# Side-chain swaps in a minibinder against signal recognition particle 19 kDa protein

The target was the signal recognition particle 19 kDa protein from Methanomicrobiales.

Target sequence: MGTERILYPCYFNGTLTRAEGRRIPKSLALKSPKIQDIERTARRIGISDVVIEPNSHPAHWSHREGRLRISWDGSKESLIRKITKNLPEKQ

Starting minibinder sequence: MNYREVTPEQVVEIFYKFFRAMVNGESPARIHVYYMQVEDAAEENPAVFKEAVRVVLEELRRGKYAATAREIRAARYIRALMRELLRRMQ

A model of the two together, with the target as the first chain:
Amino acid sequence: MGTERILYPCYFNGTLTRAEGRRIPKSLALKSPKIQDIERTARRIGISDVVIEPNSHPAHWSHREGRLRISWDGSKESLIRKITKNLPEKQ
Amino acid sequence: MNYREVTPEQVVEIFYKFFRAMVNGESPARIHVYYMQVEDAAEENPAVFKEAVRVVLEELRRGKYAATAREIRAARYIRALMRELLRRMQ
């Protein structure tokens, strides 16, 4: 029922502080990942219900980077950890 | 934060931080974090989120925080966001 999870590129962005939205250790993060990088990782690890949505809000503070809507039965934290383990290496 | 165990009071506090960040003109990235936290609460704990929404909407209806143009805009945005998040829970 409540299995949809919203993920933002900033969660995985090593150029941001945690106060700015990063949710994984900086050492595991990517430099300014695009939404497509996160989508590809999710699909590669077997998640089939991955949808890119616009992040359209009328307020001037809103980032229009897009977001993922993902079907995931576990906690949001477990989803983030699984994606993080499978991010491409910094090369 | 573990949103599956969050209390309505904790969610109300996130709404107030969000409101204050918008009013004080904090950076877009900082304001977006509070938006994402509110969204996390709605995703992970809909019942607690609904109770927090009821509390916040009543306080906004009373006009306690509508003294400036910034406060009016922030309150309007929060009302619209709450309606959108409640709609998504159906």

All structures and binding effects described here were computed, and none were measured.

## 1. P28→S

Against the target, P28→S made for a binder of about the same predicted strength. The proline, in the binder's second helix, rested against target W61, and serine did likewise. Elsewhere, binder E44 gained contact with target K76. The proline ring therefore seemed unnecessary for touching the tryptophan. The starting sequence remained the best design so far.

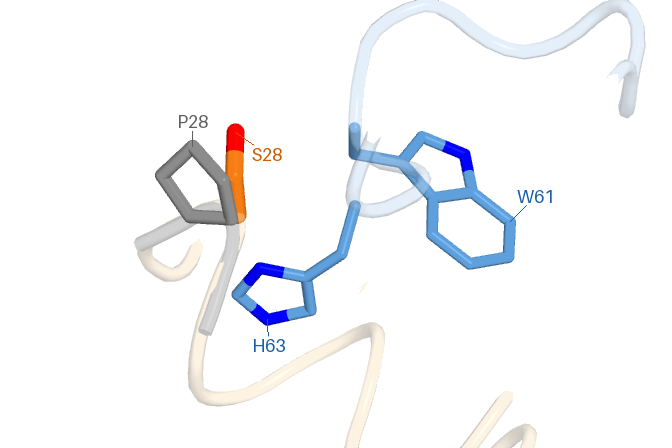
P28→S near target W61 and H63, with the old side chain in gray, the new one in orange and target residues in blue. Dashes in these pictures mark polar contacts in a single prediction; the discussion ignores those that don't recur across predictions.

## 2. E44→Q

The next swap, E44→Q, left predicted binding essentially unchanged. Binder E44, in the second helix, had formed a salt bridge with target R5 and a hydrogen bond to the backbone of target K76. Neutral glutamine merely lay against K76, and contacts from binder M36, E39 and E43 to target Y11 and I6 were also lost. These losses had little apparent cost, suggesting that the charge at position 44 was dispensable here. The swap was not kept.

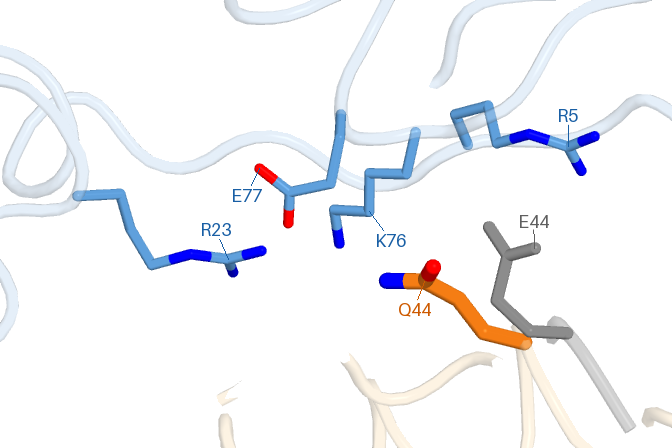
E44→Q with target R5, R23, K76 and E77.

## 3. I31→Y/E39→D

For I31→Y/E39→D, predicted binding was sharply down. In the second helix, I31 had touched target W61, while E39 lay against target I6, hydrogen-bonded to Y8 and paired with R67. The variant could not be placed reliably, so its contacts were unknown. Tyrosine may have been too bulky, or aspartate too short to reach the glutamate's partners. Both swaps were discarded.

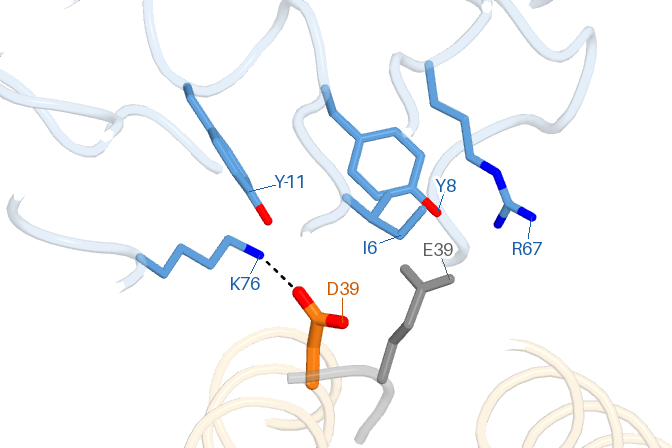
E39→D with target I6, Y8, Y11, R67 and K76.

## 4. F18→H/E39→V

With F18→H/E39→V present, the binder's hold was predicted to loosen. F18, in the first helix, had been part of the hydrophobic cover over target W61, and histidine is more polar. Valine at 39 could supply neither the hydrogen bond to target Y8 nor the salt bridge to R67. Either change might have mattered, but no dependable arrangement emerged to show how. The starting design was retained.

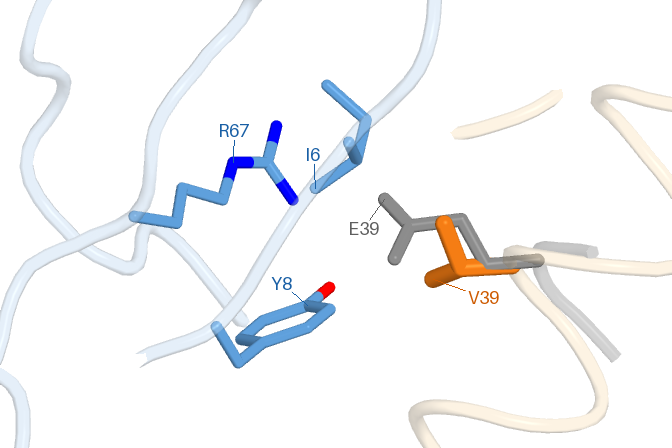
E39→V with target I6, Y8 and R67.

## 5. H32→M/V33→P

With H32→M/V33→P, the modelled binder appeared to bind about as tightly, though in a different orientation. H32 had contacted target Y8 and W61, whereas methionine met target H57 and A59. V33 had touched target E20, and proline found no lasting partner. Proline lacks a backbone amide hydrogen and may have disturbed the second helix. The similar outcome thus reflected a different interface, and the pair was not adopted.

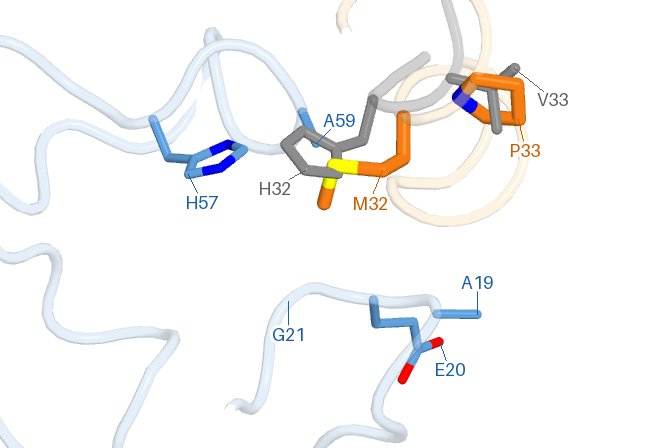
H32→M/V33→P with target A19, E20, G21, H57 and A59, the old binder laid onto the new pose.

## 6. E39→D/Y77→H

Against the target, E39→D/Y77→H made for a weaker predicted binder. Y77, in the binder's fourth helix, had hydrogen-bonded to target H57 and lain along H57, P58, A59 and W61. Histidine offered a smaller ring, and aspartate again shortened the acid facing target Y8 and R67. The variant's placement was uncertain. The recurrence of E39→D cast suspicion on that swap without isolating it, and neither change was kept.

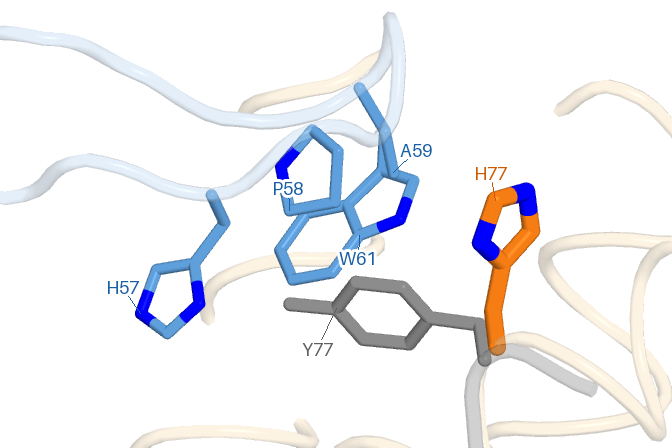
Y77→H with target H57, P58, A59 and W61, the variant laid onto the earlier design's pose.

## 7. M36→S

The single swap M36→S helped predicted binding. Methionine, midway along the second helix, had pressed against target Y8, C10 and Y11. Serine gave up these contacts and hydrogen-bonded to target R23. Binder E39 also gained packing against target Y8, and binder E44 against target S75. A small hydroxyl-bearing side chain plausibly suited the nearby arginine and let the helix settle more closely. This variant became the best design so far.

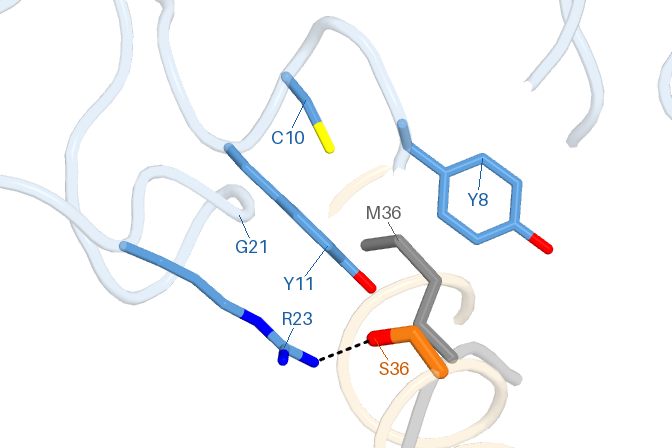
M36→S with target Y8, C10, Y11, G21 and R23.

## 8. E44→N/Q90→V

For E44→N/Q90→V, predicted binding was down relative to the M36→S design. E44 had paired with target R5, touched S75 and K76, and hydrogen-bonded to the K76 backbone. Q90, at the binder's C terminus, had only grazed target M1. The binder shifted, and neither new residue held a stable contact. Because glutamine had been tolerated at 44, charge loss alone was an unlikely explanation; asparagine's shorter reach or the terminal valine may have contributed. The pair was dropped.

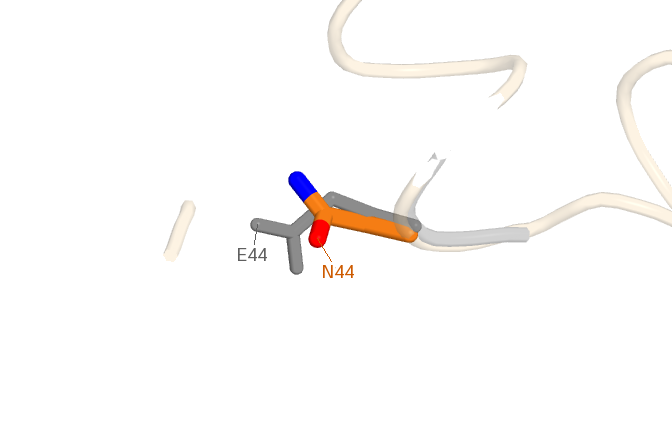
E44→N, with the old binder laid onto the new pose and no target residue close enough to be drawn.

## 9. E43→R

With E43→R present, the binder's grip was predicted to stay about level. E43, in the second helix, had lain against target R5 and I6, hydrogen-bonded to the I6 backbone and formed a salt bridge with K76. Arginine made no persistent contact, and the binder sat differently. A positive charge would be expected to fit poorly beside R5 and K76, which might explain the move, but the contacts did not explain the unchanged outcome. E43 was retained.

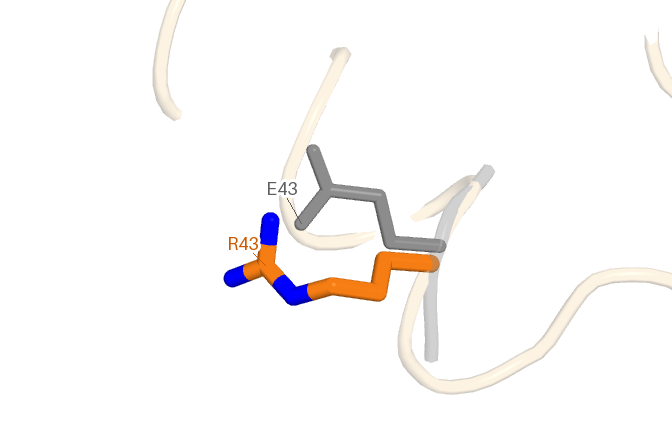
E43→R, with the old binder laid onto the new pose and no target residue close enough to be drawn.

## 10. E39→Q/E43→F

With E39→Q/E43→F, the modelled binder appeared to bind far less tightly. The glutamates, a helical turn apart, had paired with target R67 and K76 and hydrogen-bonded to Y8 and the I6 backbone. Neither replacement engaged the target consistently, and the binder moved. Removing both acids probably left this basic surface poorly matched, although their separate roles were unresolved. The M36→S design remained the best design so far.

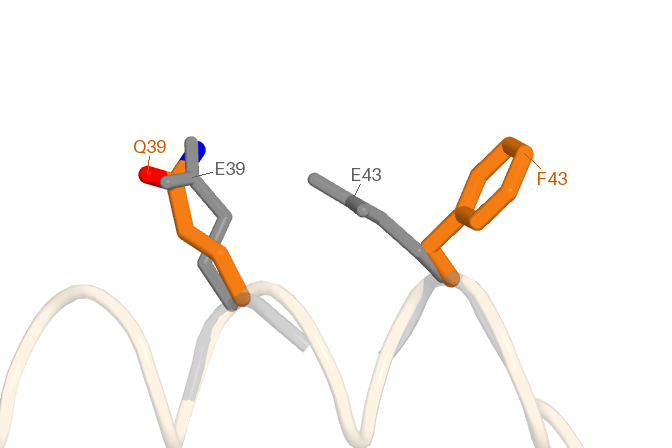
E39→Q/E43→F, with the old binder laid onto the new pose and no target residue close enough to be drawn.

## 11. A29→R/Y77→E

Against the target, A29→R/Y77→E made for a better predicted binder. A29, early in the second helix, had reached only target E20. Arginine extended along target L16, E20 and H63 and formed a salt bridge with E65. In the M36→S design, Y77 had contacted target P58, H60 and W61, with a hydrogen bond to H60; glutamate only brushed P58 and A59. The arginine's fit to an acidic patch was the likelier source of the gain, though it was not tested alone. Both swaps were carried forward.

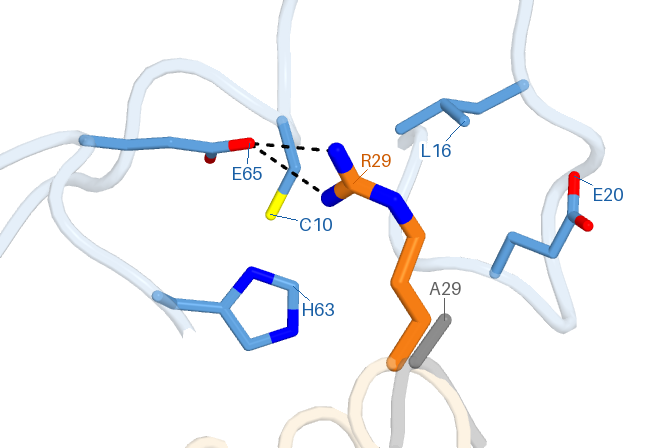
A29→R with target C10, L16, E20, H63 and E65.

## 12. I31→V/E44→D

The pair I31→V/E44→D improved predicted binding further. I31 had by then only skimmed target W61, whereas the smaller valine sat against it. Aspartate at 44 preserved the salt bridge to target R5, the contact with S75 and the hydrogen bond to the K76 backbone, and added packing against K76. Binder E39 gained contact with target I6, while binder E43 traded its packing there for a backbone hydrogen bond to R5. Shorter side chains of unchanged chemistry may have allowed a snugger fit, but neither could be credited alone. Both entered the best design so far.

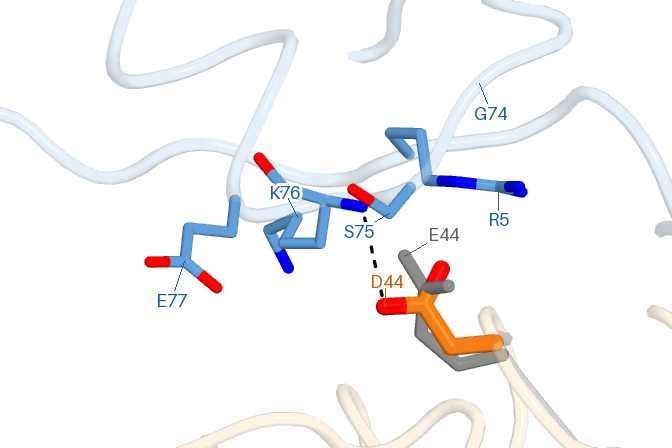
E44→D with target R5, G74, S75, K76 and E77.

## 13. R30→Y/E84→L

For R30→Y/E84→L, predicted binding was down. R30, in the second helix, had touched target A19, and tyrosine reached both A19 and E20. E84, in the fourth helix, had formed a salt bridge with target R67, which leucine could not replace. The bridge between binder R88 and target E4 also disappeared. Weaker anchoring of the fourth helix was a plausible cause, and the pair was rejected.

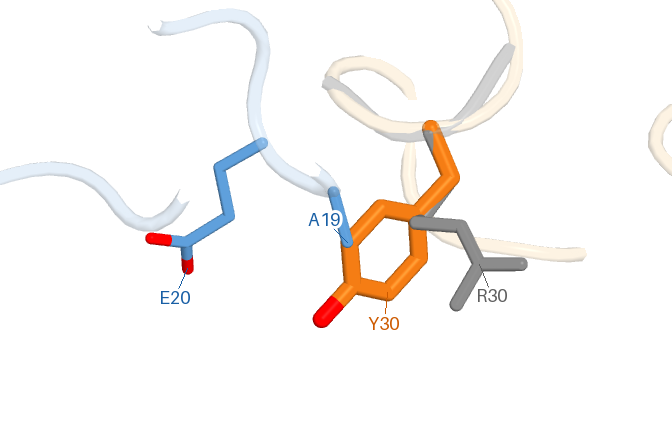
R30→Y with target A19 and E20.

## 14. R30→Y/L81→A

With R30→Y/L81→A present, the binder's hold was predicted to remain much the same. Tyrosine again met target A19 and E20, and neither leucine nor alanine at 81, in the fourth helix, had a regular target partner. This pointed toward E84→L as the liability in round 13. However, binder E39 and E84 both lost their salt bridges to target R67 here without evident cost, so that pairing alone could not explain the difference. Neither swap was kept.

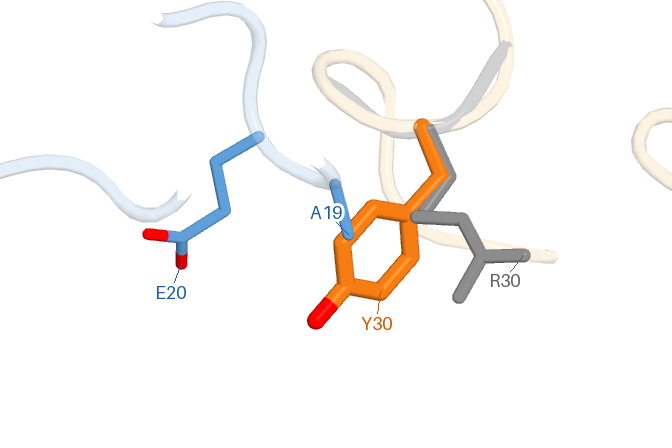
R30→Y with target A19 and E20.

## 15. I72→R/E84→L

With I72→R/E84→L, the modelled binder appeared to bind much less tightly. Position 72, in the fourth helix, stayed clear of the target with either residue. L84 lacked the bridge to target R67 and only skirted S56 and H57. Binder E43 gained a salt bridge to target R5, but binder R4, R30 and E39 lost contacts with target G74, A19 and I6, respectively. Arginine at 72 might have unsettled the binder itself, though the contacts did not account for the size of the drop. The round 12 design was retained.

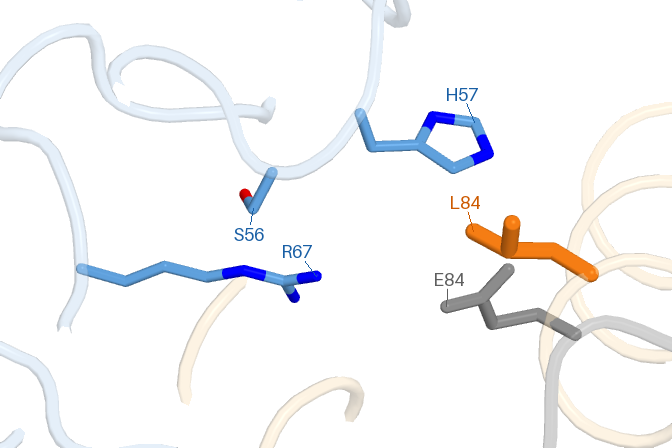
E84→L with target S56, H57 and R67.

## 16. E39→L/R88→E

Against the target, E39→L/R88→E made for a far weaker predicted binder. Leucine removed the polar group that had engaged target Y8 and R67. R88, late in the fourth helix, had lain across target M1, E4 and I6, with a salt bridge to E4 and a backbone hydrogen bond to M1. Glutamate there would be expected to repel E4. No trustworthy bound arrangement was obtained, so these explanations remained tentative. Both swaps were discarded.

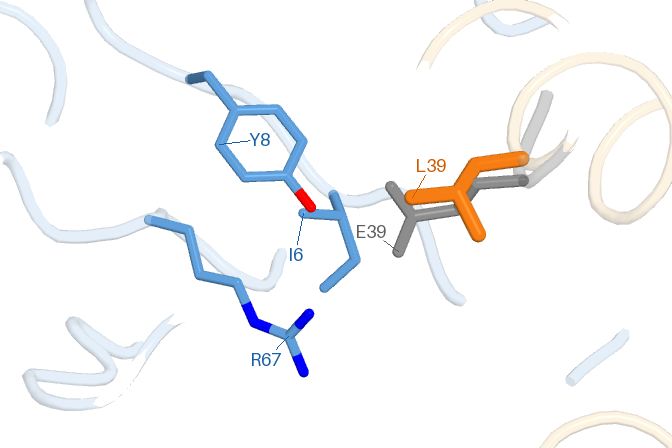
E39→L with target I6, Y8 and R67, the variant laid onto the earlier design's pose.

## 17. R29→Y/H32→F

The pair R29→Y/H32→F hurt predicted binding. Tyrosine at 29 touched target E20 and W61 but lacked arginine's contact with L16 and salt bridge to E65. H32 had met only target Y8, whereas phenylalanine also reached C10, Y11, G21 and H57. Binder P28, V33 and S36 lost their links to target W61, E20 and R23, respectively. Binder E39 gained a bridge to target K76, but D40 came near the like-charged target E77. The added aromatic contact apparently did not repay the displaced interactions, and the pair was not kept.

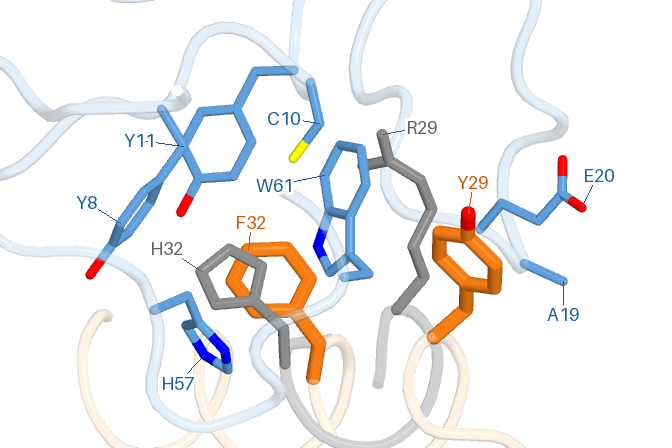
R29→Y/H32→F with target Y8, C10, Y11, A19, E20, H57 and W61.

## The best design and the target's preferences

The best design overall came from round 12 and carried A29→R/I31→V/M36→S/E44→D/Y77→E. It was predicted to bind far better than the starting design, with a confidently modelled interface.

Final sequence: MNYREVTPEQVVEIFYKFFRAMVNGESPRRVHVYYSQVEDAAEDNPAVFKEAVRVVLEELRRGKYAATAREIRAAREIRALMRELLRRMQ

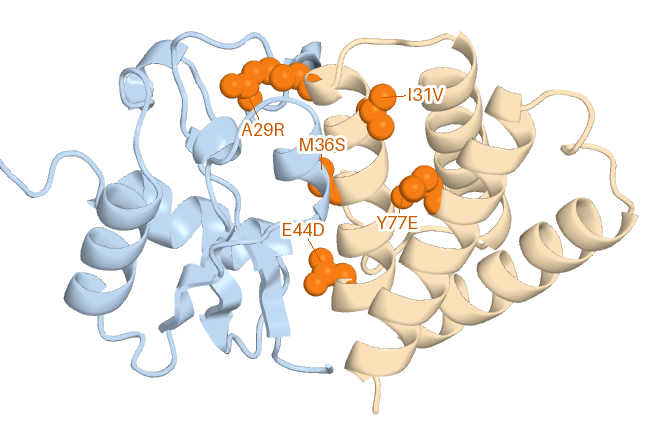
The whole final complex, with the target in pale blue, the binder in pale orange and side chains that differ from the start as orange spheres.

The predictions favored an acidic face on the binder's second helix, with E39, D40, E43 and D44 meeting target R67, R23, K76 and R5. Glutamate at 39, which also hydrogen-bonded to target Y8, looked the most important to preserve: every variant replacing it fared worse, although each carried another swap. Position 44 accepted either acid or glutamine, while arginine at 43 changed the binding orientation.

Earlier in that helix, the predictions favored a small polar serine at 36 beside target R23 and a long, positive arginine at 29 toward target E20 and E65. Target W61 was covered by nonpolar binder F18, P28 and V31, with serine tolerated at 28. On the fourth helix, the favored design kept E84 facing target R67 and R88 facing target E4, and did without a ring at 77.

With the caution that paired swaps shared responsibility, the predictions argued against shortening or neutralizing E39, placing leucine at 84, reversing the charge at 88, and introducing bulky aromatics at 29, 31 or 32. Overall, they favored matched charges and compact side chains over added hydrophobic bulk.